Minibinder candidates against a carrier domain from the FCB group

The target was a carrier domain-containing protein from the FCB group of bacteria, and the chain used here may be only one domain of it. Carrier domains are small helical proteins that shuttle intermediates between enzymes.

Target sequence: MATGTWEKLRMLVSKQFSIHQRHIKPDTNIYADLGADELDILNLSIRVEETFNIHIPNEKLATLRGRAEGIVALIATLSCEQRPARTLGTLNSQGK

The site lay mostly on target helices, running from Asp37 to Leu61. It combined a greasy strip (Leu39, Leu42, Ile46, Leu61) with acidic residues on either side (Asp37, Glu38 and Asp40 at one end, Glu49 and Glu50 further along). Arg47 was the basic exception, and Asn43, Ser45 and Asn58 added polar spots.

The starting binder was a 73-residue helical minibinder, and it served as the first baseline.

Starting binder sequence: NEEEEDDENLSPRDRKIRERIRIIIYYLRYYGYAYGLSAYVKAILRRVIRRLLRRASSPYLRYRLRQLLRIVQ

This is the structural model for those sequences.
């Protein structure tokens, strides 16, 4: 139902992979269908974080290799989780 | 010609590699300056850079790739 989120994500993917937005459907797999490699996934993560003002944890990056609708769900989840907790990260063990 | 100075002298493969280098530099500026790089992301970048090195022909691009590899060690 988050039509704004979907449209923004579709625009980001369209620009990054140089494809028309009409070719990007909820079941489009970024990795398999668009030929994304690991670098494309990292670059997309930056664009998503910038656009939606969220932080994508390392363990969630694999979600960006999946279907676009899964990425929308991740964005919604992170947006909800990170709205009140802008100061204290969880444990800083992986970054120290 | 003994140097790959501009994109009109680069092979199609090397032109694609140059684009990938630009993306890596953008990522490093965005994350390296503000957030630092996790070991997980460094490993991904090292893998990508080494793969590009195996394919790159231009000495200039190879030099840039080796510099980037040192940054993500």
């Amino acid at each position: 139902m988050a039509t704004g989120t979907w449209e923004k994500l579709r625009m980001l993917v369209s620009k990054q992979f140089s494809i028309h937005q009409r070719h990007i459907k909820p079941d489009t797999n970024i990795y398999a269908d668009l030929g994304a490699d690991e670098l494309d996934i990292l670059n997309l993560s930056i664009r998503v974080e910038e656009t939606f003002n969220i932080h994508i944890p390392n363990e969630k990056l694999a979600t960006l290799r999946g279907r676009a609708e899964g990425i929308v769900a991740l964005i919604a989840t992170l947006s909800c989780e990170q709205r009140p907790a802008r100061t204290l990260g969880t444990l800083n063990s992986q970054g120290k | 010609n003994e140097e790959e100075e501009d994109d009109e002298n680069l092979s199609p493969r090397d032109r694609k590699i140059r684009e990938r280098i630009r993306i890596i530099i953008y990522y490093l500026r965005y994350y390296g300056y503000a957030y630092g790089l996790s070991a997980y992301v460094k490993a991904i970048l090292r893998r990508v850079i080494r793969r590009l090195l195996r394919r790159a022909s231009s000495p200039y691009l190879r030099y840039r790739l080796r510099q980037l590899l040192r940054i993500v060690q």

Two of its helices did most of the work. On helix 2, binder Arg20 paired with target Asp37 and Asp40, while Ile23, Ile24, Tyr26, Tyr27, Tyr30 and Tyr31 covered the greasy strip. On helix 3, binder Ile44, Leu45 and Val48 added more greasy contact, and Arg47 paired with target Glu38. Binder Ser38, in the loop between these helices, hydrogen-bonded to target Asn58. All the structures and all the shifts in binding described here came from computation, not from the bench.

The first candidate carried one substitution on binder helix 3, valine 41 to isoleucine. Once it was introduced, the interaction between this binder and the target was predicted to weaken, so the baseline stood. Val41 had only grazed target Leu42 and Asn58. Isoleucine is one carbon larger and just as greasy, but the model could not place this variant reliably on the target, so there were no contacts from which to explain the loss.

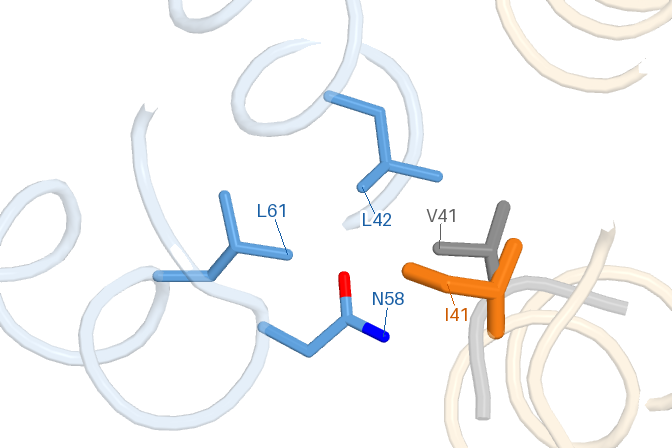
Close-up of valine 41 to isoleucine, with the old side chain in gray, the new one in orange and target residues Leu42, Asn58 and Leu61 in blue. In every panel, a dashed line is a polar contact in that particular model; the discussion ignores those that don't recur across predictions.

The next candidate combined isoleucine 23 to valine, tyrosine 31 to tryptophan and arginine 47 to leucine. This variant was predicted to bind the target far less avidly than the baseline, which was kept. In the baseline, binder Ile23 lay against target Leu39 and Asn43, Tyr31 touched Ile46 and hydrogen-bonded to Glu49, and Arg47 paired with Glu38. No dependable placement came back for the variant. Leucine cannot form the charge pair with Glu38, which may have contributed, but the three substitutions were not separated.

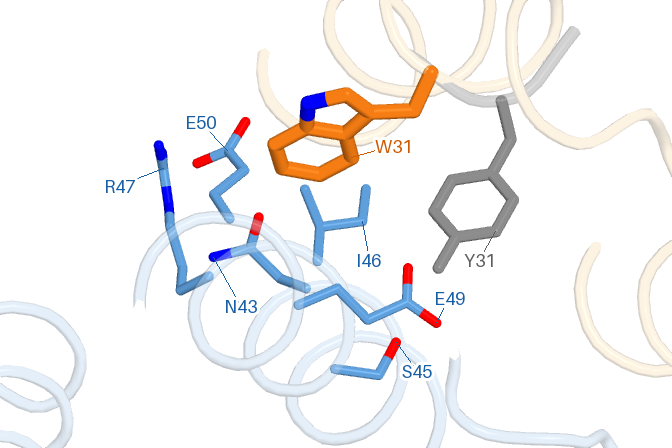
Close-up of tyrosine 31 to tryptophan, with the variant laid onto the earlier design's pose and target residues Asn43, Ser45, Ile46, Arg47, Glu49 and Glu50 drawn.

Another candidate made four substitutions: isoleucine 23 to tryptophan, tyrosine 26 to asparagine, tyrosine 27 to arginine and arginine 47 to asparagine. Scored against the target, it showed a predicted loss in affinity, and the baseline did not change. Binder Tyr27 had rested on target Leu42 and Ile46, and Tyr26 had covered Ile46 and Arg47 while hydrogen-bonding to Arg47 and Glu50. The model again gave no pose worth trusting. Putting polar or charged side chains where tyrosines had met greasy residues probably did not help, though no one change can be blamed.

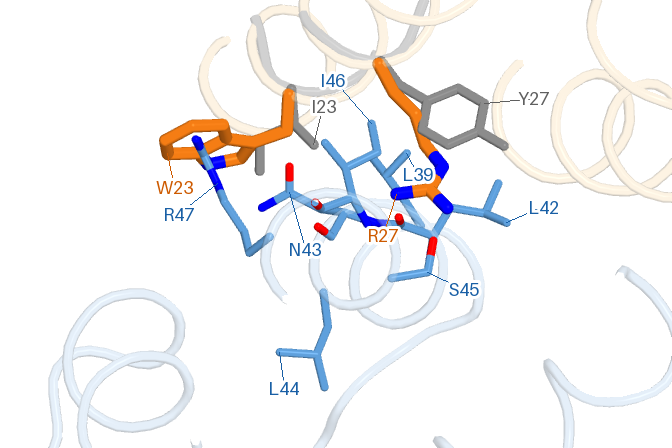
Close-up of tyrosine 27 to arginine and isoleucine 23 to tryptophan, with the variant laid onto the earlier design's pose and target residues Leu39, Leu42, Asn43, Leu44, Ser45, Ile46 and Arg47 drawn.

Four substitutions also came together in the following candidate: tyrosine 26 to arginine, tyrosine 30 to lysine, alanine 39 to proline and valine 41 to isoleucine. Once they were introduced, the interaction between this binder and the target was predicted to strengthen, and all four were carried into a new baseline. The contacts explained this poorly. Binder Arg26 now sat near target Arg47, a like charge, and Lys30 kept its contact with Ile46 but lost the one with Glu50. Position 39 touched nothing before or after. The visible gain was binder Ile41 settling against target Asn58, yet the same isoleucine had been predicted to weaken binding when introduced alone, so its effect may depend on its surroundings.

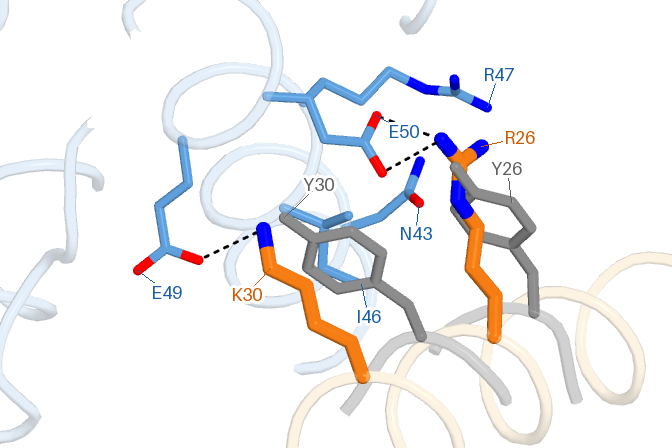
Close-up of tyrosine 30 to lysine and tyrosine 26 to arginine, with target residues Asn43, Ile46, Arg47, Glu49 and Glu50 drawn.

On helix 3, a single substitution changed tyrosine 40 to phenylalanine. This variant was predicted to bind the target less avidly than the baseline, which stayed in place. Binder Tyr40 had lightly brushed target Asn58, Leu61 and Arg65. Phe40 pressed more firmly on Asn58 and Leu61 but no longer reached Arg65. The change removed only a hydroxyl group, so losing some polarity near Asn58 and Arg65 may have mattered, although the contacts do not settle it.

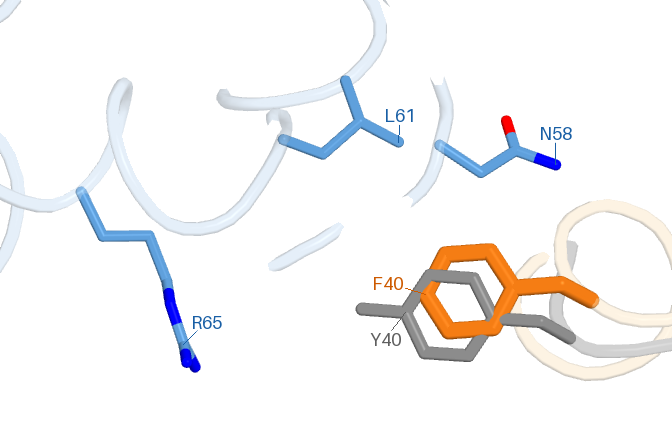
Close-up of tyrosine 40 to phenylalanine, with target residues Asn58, Leu61 and Arg65 drawn.

Next came arginine 20 to lysine, alone. Scored against the target, it showed a predicted loss in affinity, and the baseline was retained. Binder Arg20 had paired with both Asp37 and Asp40 of the target while lying along Leu39. Lysine keeps the positive charge, but the variant had no reliable pose. One inference is that arginine's broader charged group is better suited to serving two acids at once.

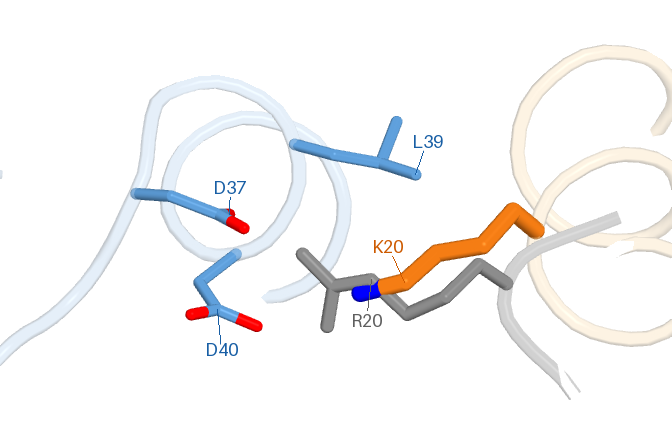
Close-up of arginine 20 to lysine, with target residues Asp37, Leu39 and Asp40 drawn.

The same position changed again in a candidate with arginine 20 to histidine, tyrosine 35 to leucine and tyrosine 40 to leucine. Once these were introduced, the interaction between this binder and the target was predicted to weaken greatly, and the baseline held. Histidine is mostly uncharged at neutral pH, so it would be a weaker partner for target Asp37 and Asp40. Binder Tyr35 had made no steady contact, and Tyr40 only light ones. With no trustworthy pose and three changes at once, the loss could not be divided among them.

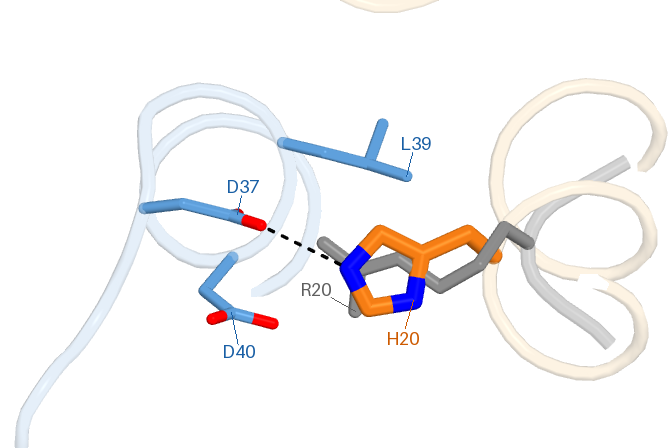
Close-up of arginine 20 to histidine, with target residues Asp37, Leu39 and Asp40 drawn.

Attention then moved to helix 2, where tyrosine 31 was changed to lysine and nothing else was altered. This variant was predicted to bind the target far more avidly than the baseline, and it became the new one. Binder Tyr31 had rested on target Ile46 and hydrogen-bonded to Glu49. Lys31 kept the contact with Ile46 and formed a salt bridge with Glu49. A positive charge facing an acid is the likely reason, and because the substitution stood alone, the predicted gain belongs to it.

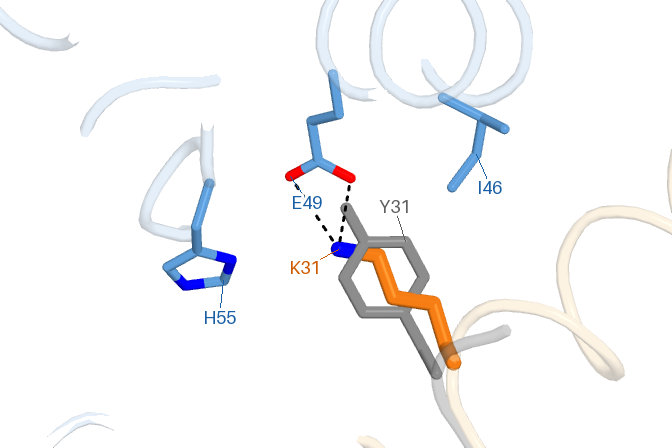
Close-up of tyrosine 31 to lysine, with target residues Ile46, Glu49 and His55 drawn.

A substitution far from the site followed, aspartate 6 to asparagine on binder helix 1. Scored against the target, it showed essentially no predicted change in affinity, and the baseline was left as it was. Neither side chain touched the target. Binder Arg51 did pick up a salt bridge with target Asp37 in the new model, but this brought no clear predicted benefit.

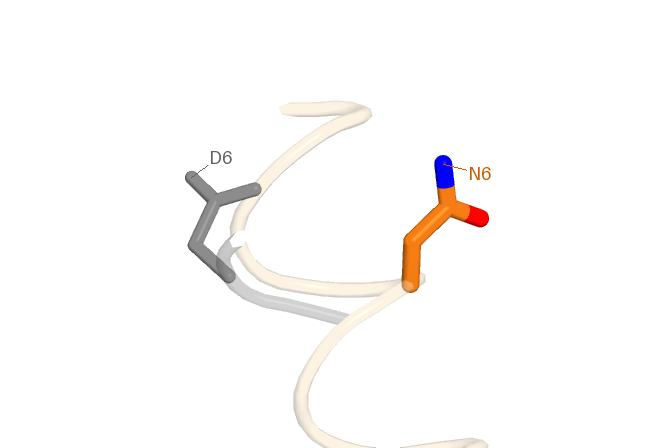
Close-up of aspartate 6 to asparagine, with the old binder laid onto the new pose and no target residue close enough to be drawn.

The next candidate joined isoleucine 21 to valine, lysine 30 to tyrosine and tyrosine 33 to glycine. Once these were introduced, the interaction between this binder and the target was predicted to strengthen, and all three entered the baseline. Binder Lys30 had touched only target Ile46. Tyr30, the residue the starting binder had here, reached Ile46, Glu49 and Glu50 and hydrogen-bonded to Glu49. Tyrosine can offer both an aromatic face and a polar hydroxyl, which may suit this mixed patch. Positions 21 and 33 made no steady contact before or after, but no variant tested the three apart.

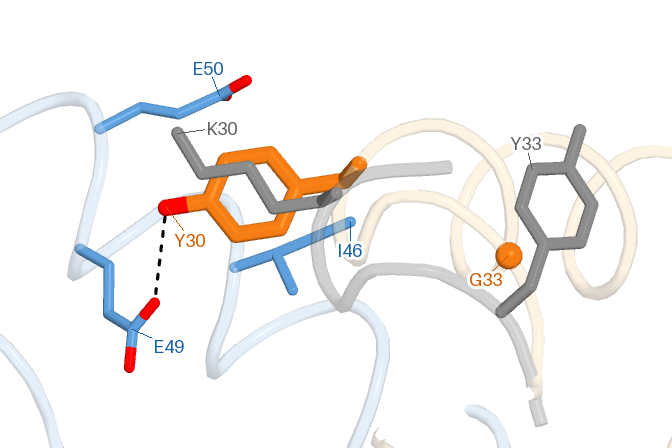
Close-up of lysine 30 to tyrosine and tyrosine 33 to glycine, with target residues Ile46, Glu49 and Glu50 drawn.

Arginine 20 to threonine was then tried by itself. This variant was predicted to bind the target far less avidly than the baseline, which did not move. Threonine is short and uncharged, so it could not replace the salt bridges to target Asp37 and Asp40. That is the probable reason, although the model offered no confident placement to check it against.

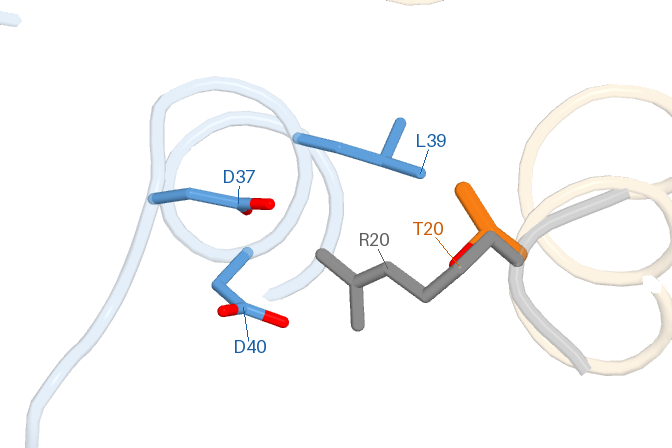
Close-up of arginine 20 to threonine, with the variant laid onto the earlier design's pose and target residues Asp37, Leu39 and Asp40 drawn.

A further candidate combined arginine 20 to phenylalanine, isoleucine 41 to lysine and arginine 47 to asparagine. Scored against the target, it showed a large predicted loss in affinity, and the baseline was kept. The binder took up a different pose. Phe20 lay on target Leu42, Ile46 and Leu61, Lys41 took over the pairing with Asp37 and Asp40, and Asn47 hydrogen-bonded to Asn43 where Arg47 had paired with Glu38. The new contacts were chemically reasonable, but they apparently did not make up for the old arrangement.

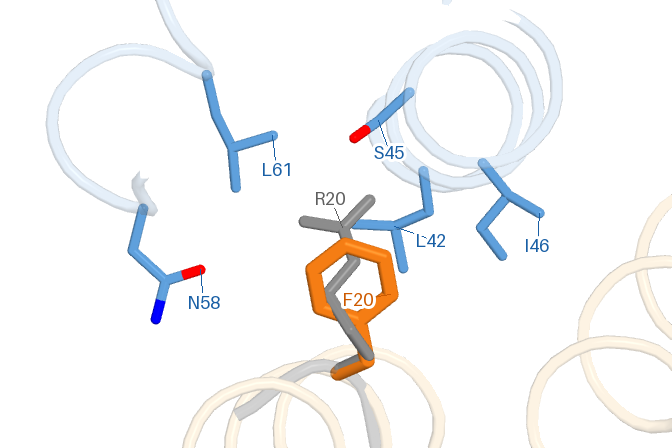
Close-up of arginine 20 to phenylalanine, with the old binder laid onto the new pose and target residues Leu42, Ser45, Ile46, Asn58 and Leu61 drawn.

Position 41 was next changed alone, isoleucine to methionine. Once this was introduced, the interaction between this binder and the target was predicted to weaken greatly, so the baseline remained. Binder Ile41 had rested on target Leu42 and Asn58, whereas Met41 touched Leu42 and Leu61. Nearby, binder Ser38 lost its hydrogen bond to Asn58, and Ile44 and Leu45 lost their contact with Leu42. Methionine is also greasy but longer and more flexible, and it may have disturbed the fit around it.

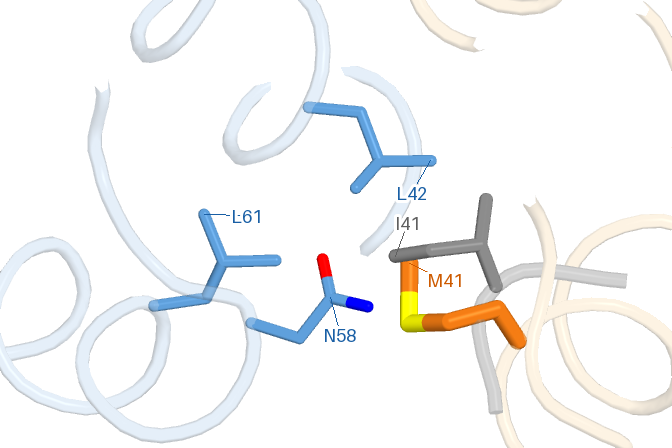
Close-up of isoleucine 41 to methionine, with target residues Leu42, Asn58 and Leu61 drawn.

Arginine 20 to proline was another single substitution. This variant was predicted to bind the target far less avidly than the baseline, which was unchanged. Pro20 only skimmed target Leu39, and both salt bridges were gone. Binder Arg26 gained a contact with Ile46, but that was evidently no substitute. The missing charge is the simplest explanation, and proline also tends to disrupt helices.

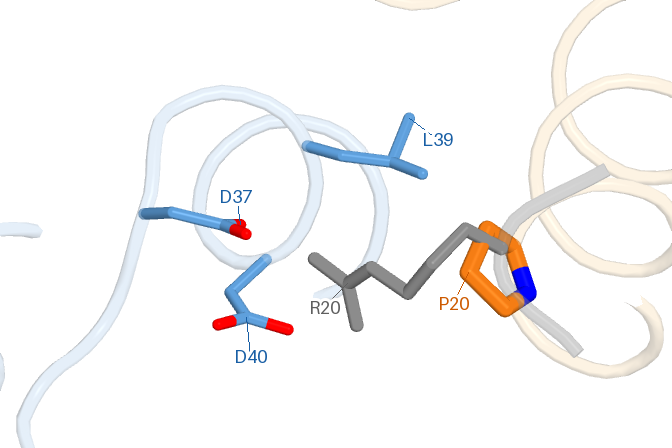
Close-up of arginine 20 to proline, with target residues Asp37, Leu39 and Asp40 drawn.

Four substitutions made up the following candidate: arginine 26 to tyrosine, lysine 31 to arginine, isoleucine 41 to serine and arginine 47 to alanine. Scored against the target, it showed a large predicted loss in affinity, and the baseline stood. Helix 2 gained contacts: Tyr26 covered target Ile46, Arg47 and Glu50 and hydrogen-bonded to Glu50, and Arg31 paired with Glu49. Helix 3 lost them: Ser41 barely met Leu42, and Ala47 dropped the salt bridge to Glu38. The losses on helix 3 probably outweighed the gains, though the substitutions were never separated.

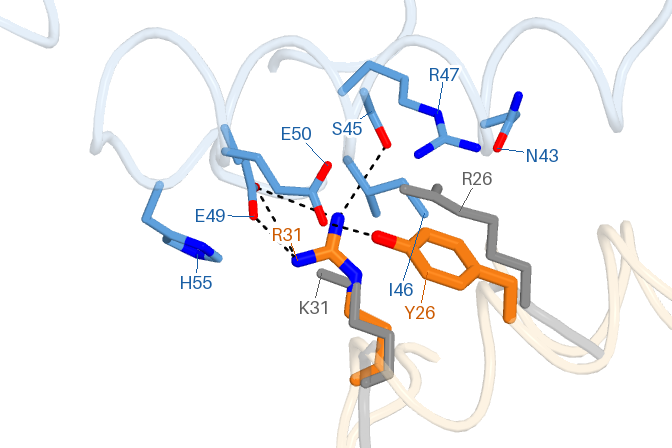
Close-up of arginine 26 to tyrosine and lysine 31 to arginine, with target residues Asn43, Ser45, Ile46, Arg47, Glu49, Glu50 and His55 drawn.

The last candidate brought together isoleucine 23 to glycine, tyrosine 40 to valine and valine 48 to proline. Once these were introduced, the interaction between this binder and the target was predicted to weaken greatly, and the baseline was retained. Binder Ile23 and Val48 had both lain against target Leu39, with Ile23 also touching Asn43. Glycine has no side chain to fill that space, and proline is a poor fit within a helix. No dependable pose emerged, so the shares of the three changes remain unknown.

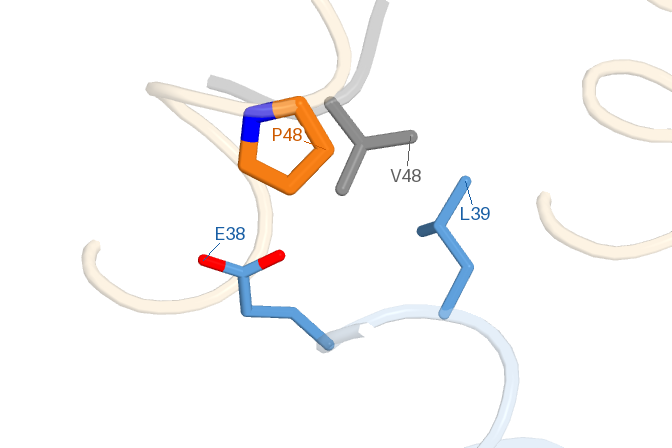
Close-up of valine 48 to proline, with target residues Glu38 and Leu39 drawn.

The best design overall was therefore the baseline set by the candidate that returned tyrosine to position 30. It was predicted to bind far better than the starting binder, and differed from it by valine 21, arginine 26, lysine 31, glycine 33, proline 39 and isoleucine 41.

Final binder sequence: NEEEEDDENLSPRDRKIRERVRIIIRYLRYKGGAYGLSPYIKAILRRVIRRLLRRASSPYLRYRLRQLLRIVQ

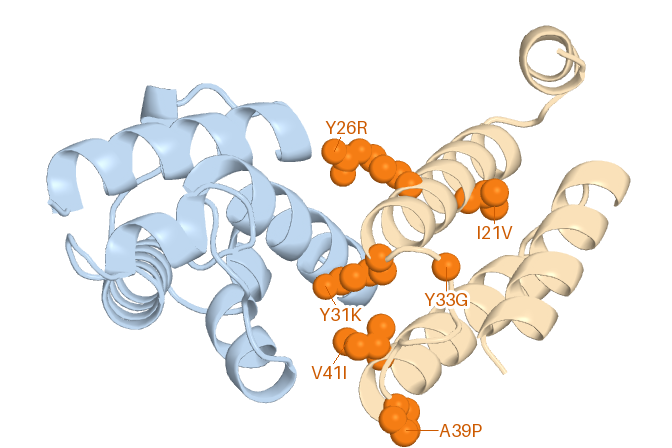
The whole final complex, with the target in pale blue, the binder in pale orange and the side chains that differ from the start as orange spheres.

Taken together, the predictions favored a binder with a greasy core and positive charges placed against the target's acids. Arginine at binder position 20 had the firmest support: lysine, threonine and proline each lowered predicted binding on their own, and histidine and phenylalanine appeared only in losing combinations. It faced target Asp37 and Asp40. Arginine 47, opposite Glu38, looked worth keeping, but it was only ever replaced alongside other residues. Lysine 31 gave a large predicted gain by itself near Glu49, although its contacts became slight once Tyr30 also engaged that acid.

For the strip of Leu39, Leu42 and Ile46, the predictions favored keeping the greasy binder residues Ile23, Ile24, Tyr27, Ile44, Leu45 and Val48. Some of these were never varied, and the others only in combinations. Position 41 wanted a compact greasy side chain, with isoleucine favored in the final setting but not in the original one. Tyrosine was favored at 40, and probably at 30. Arginine 26 came in with a winning group, but its closeness to target Arg47 leaves its own value uncertain. The things to avoid were losing the charge at 20, putting methionine at 41, and, more tentatively, placing proline or glycine in the helices that face the target.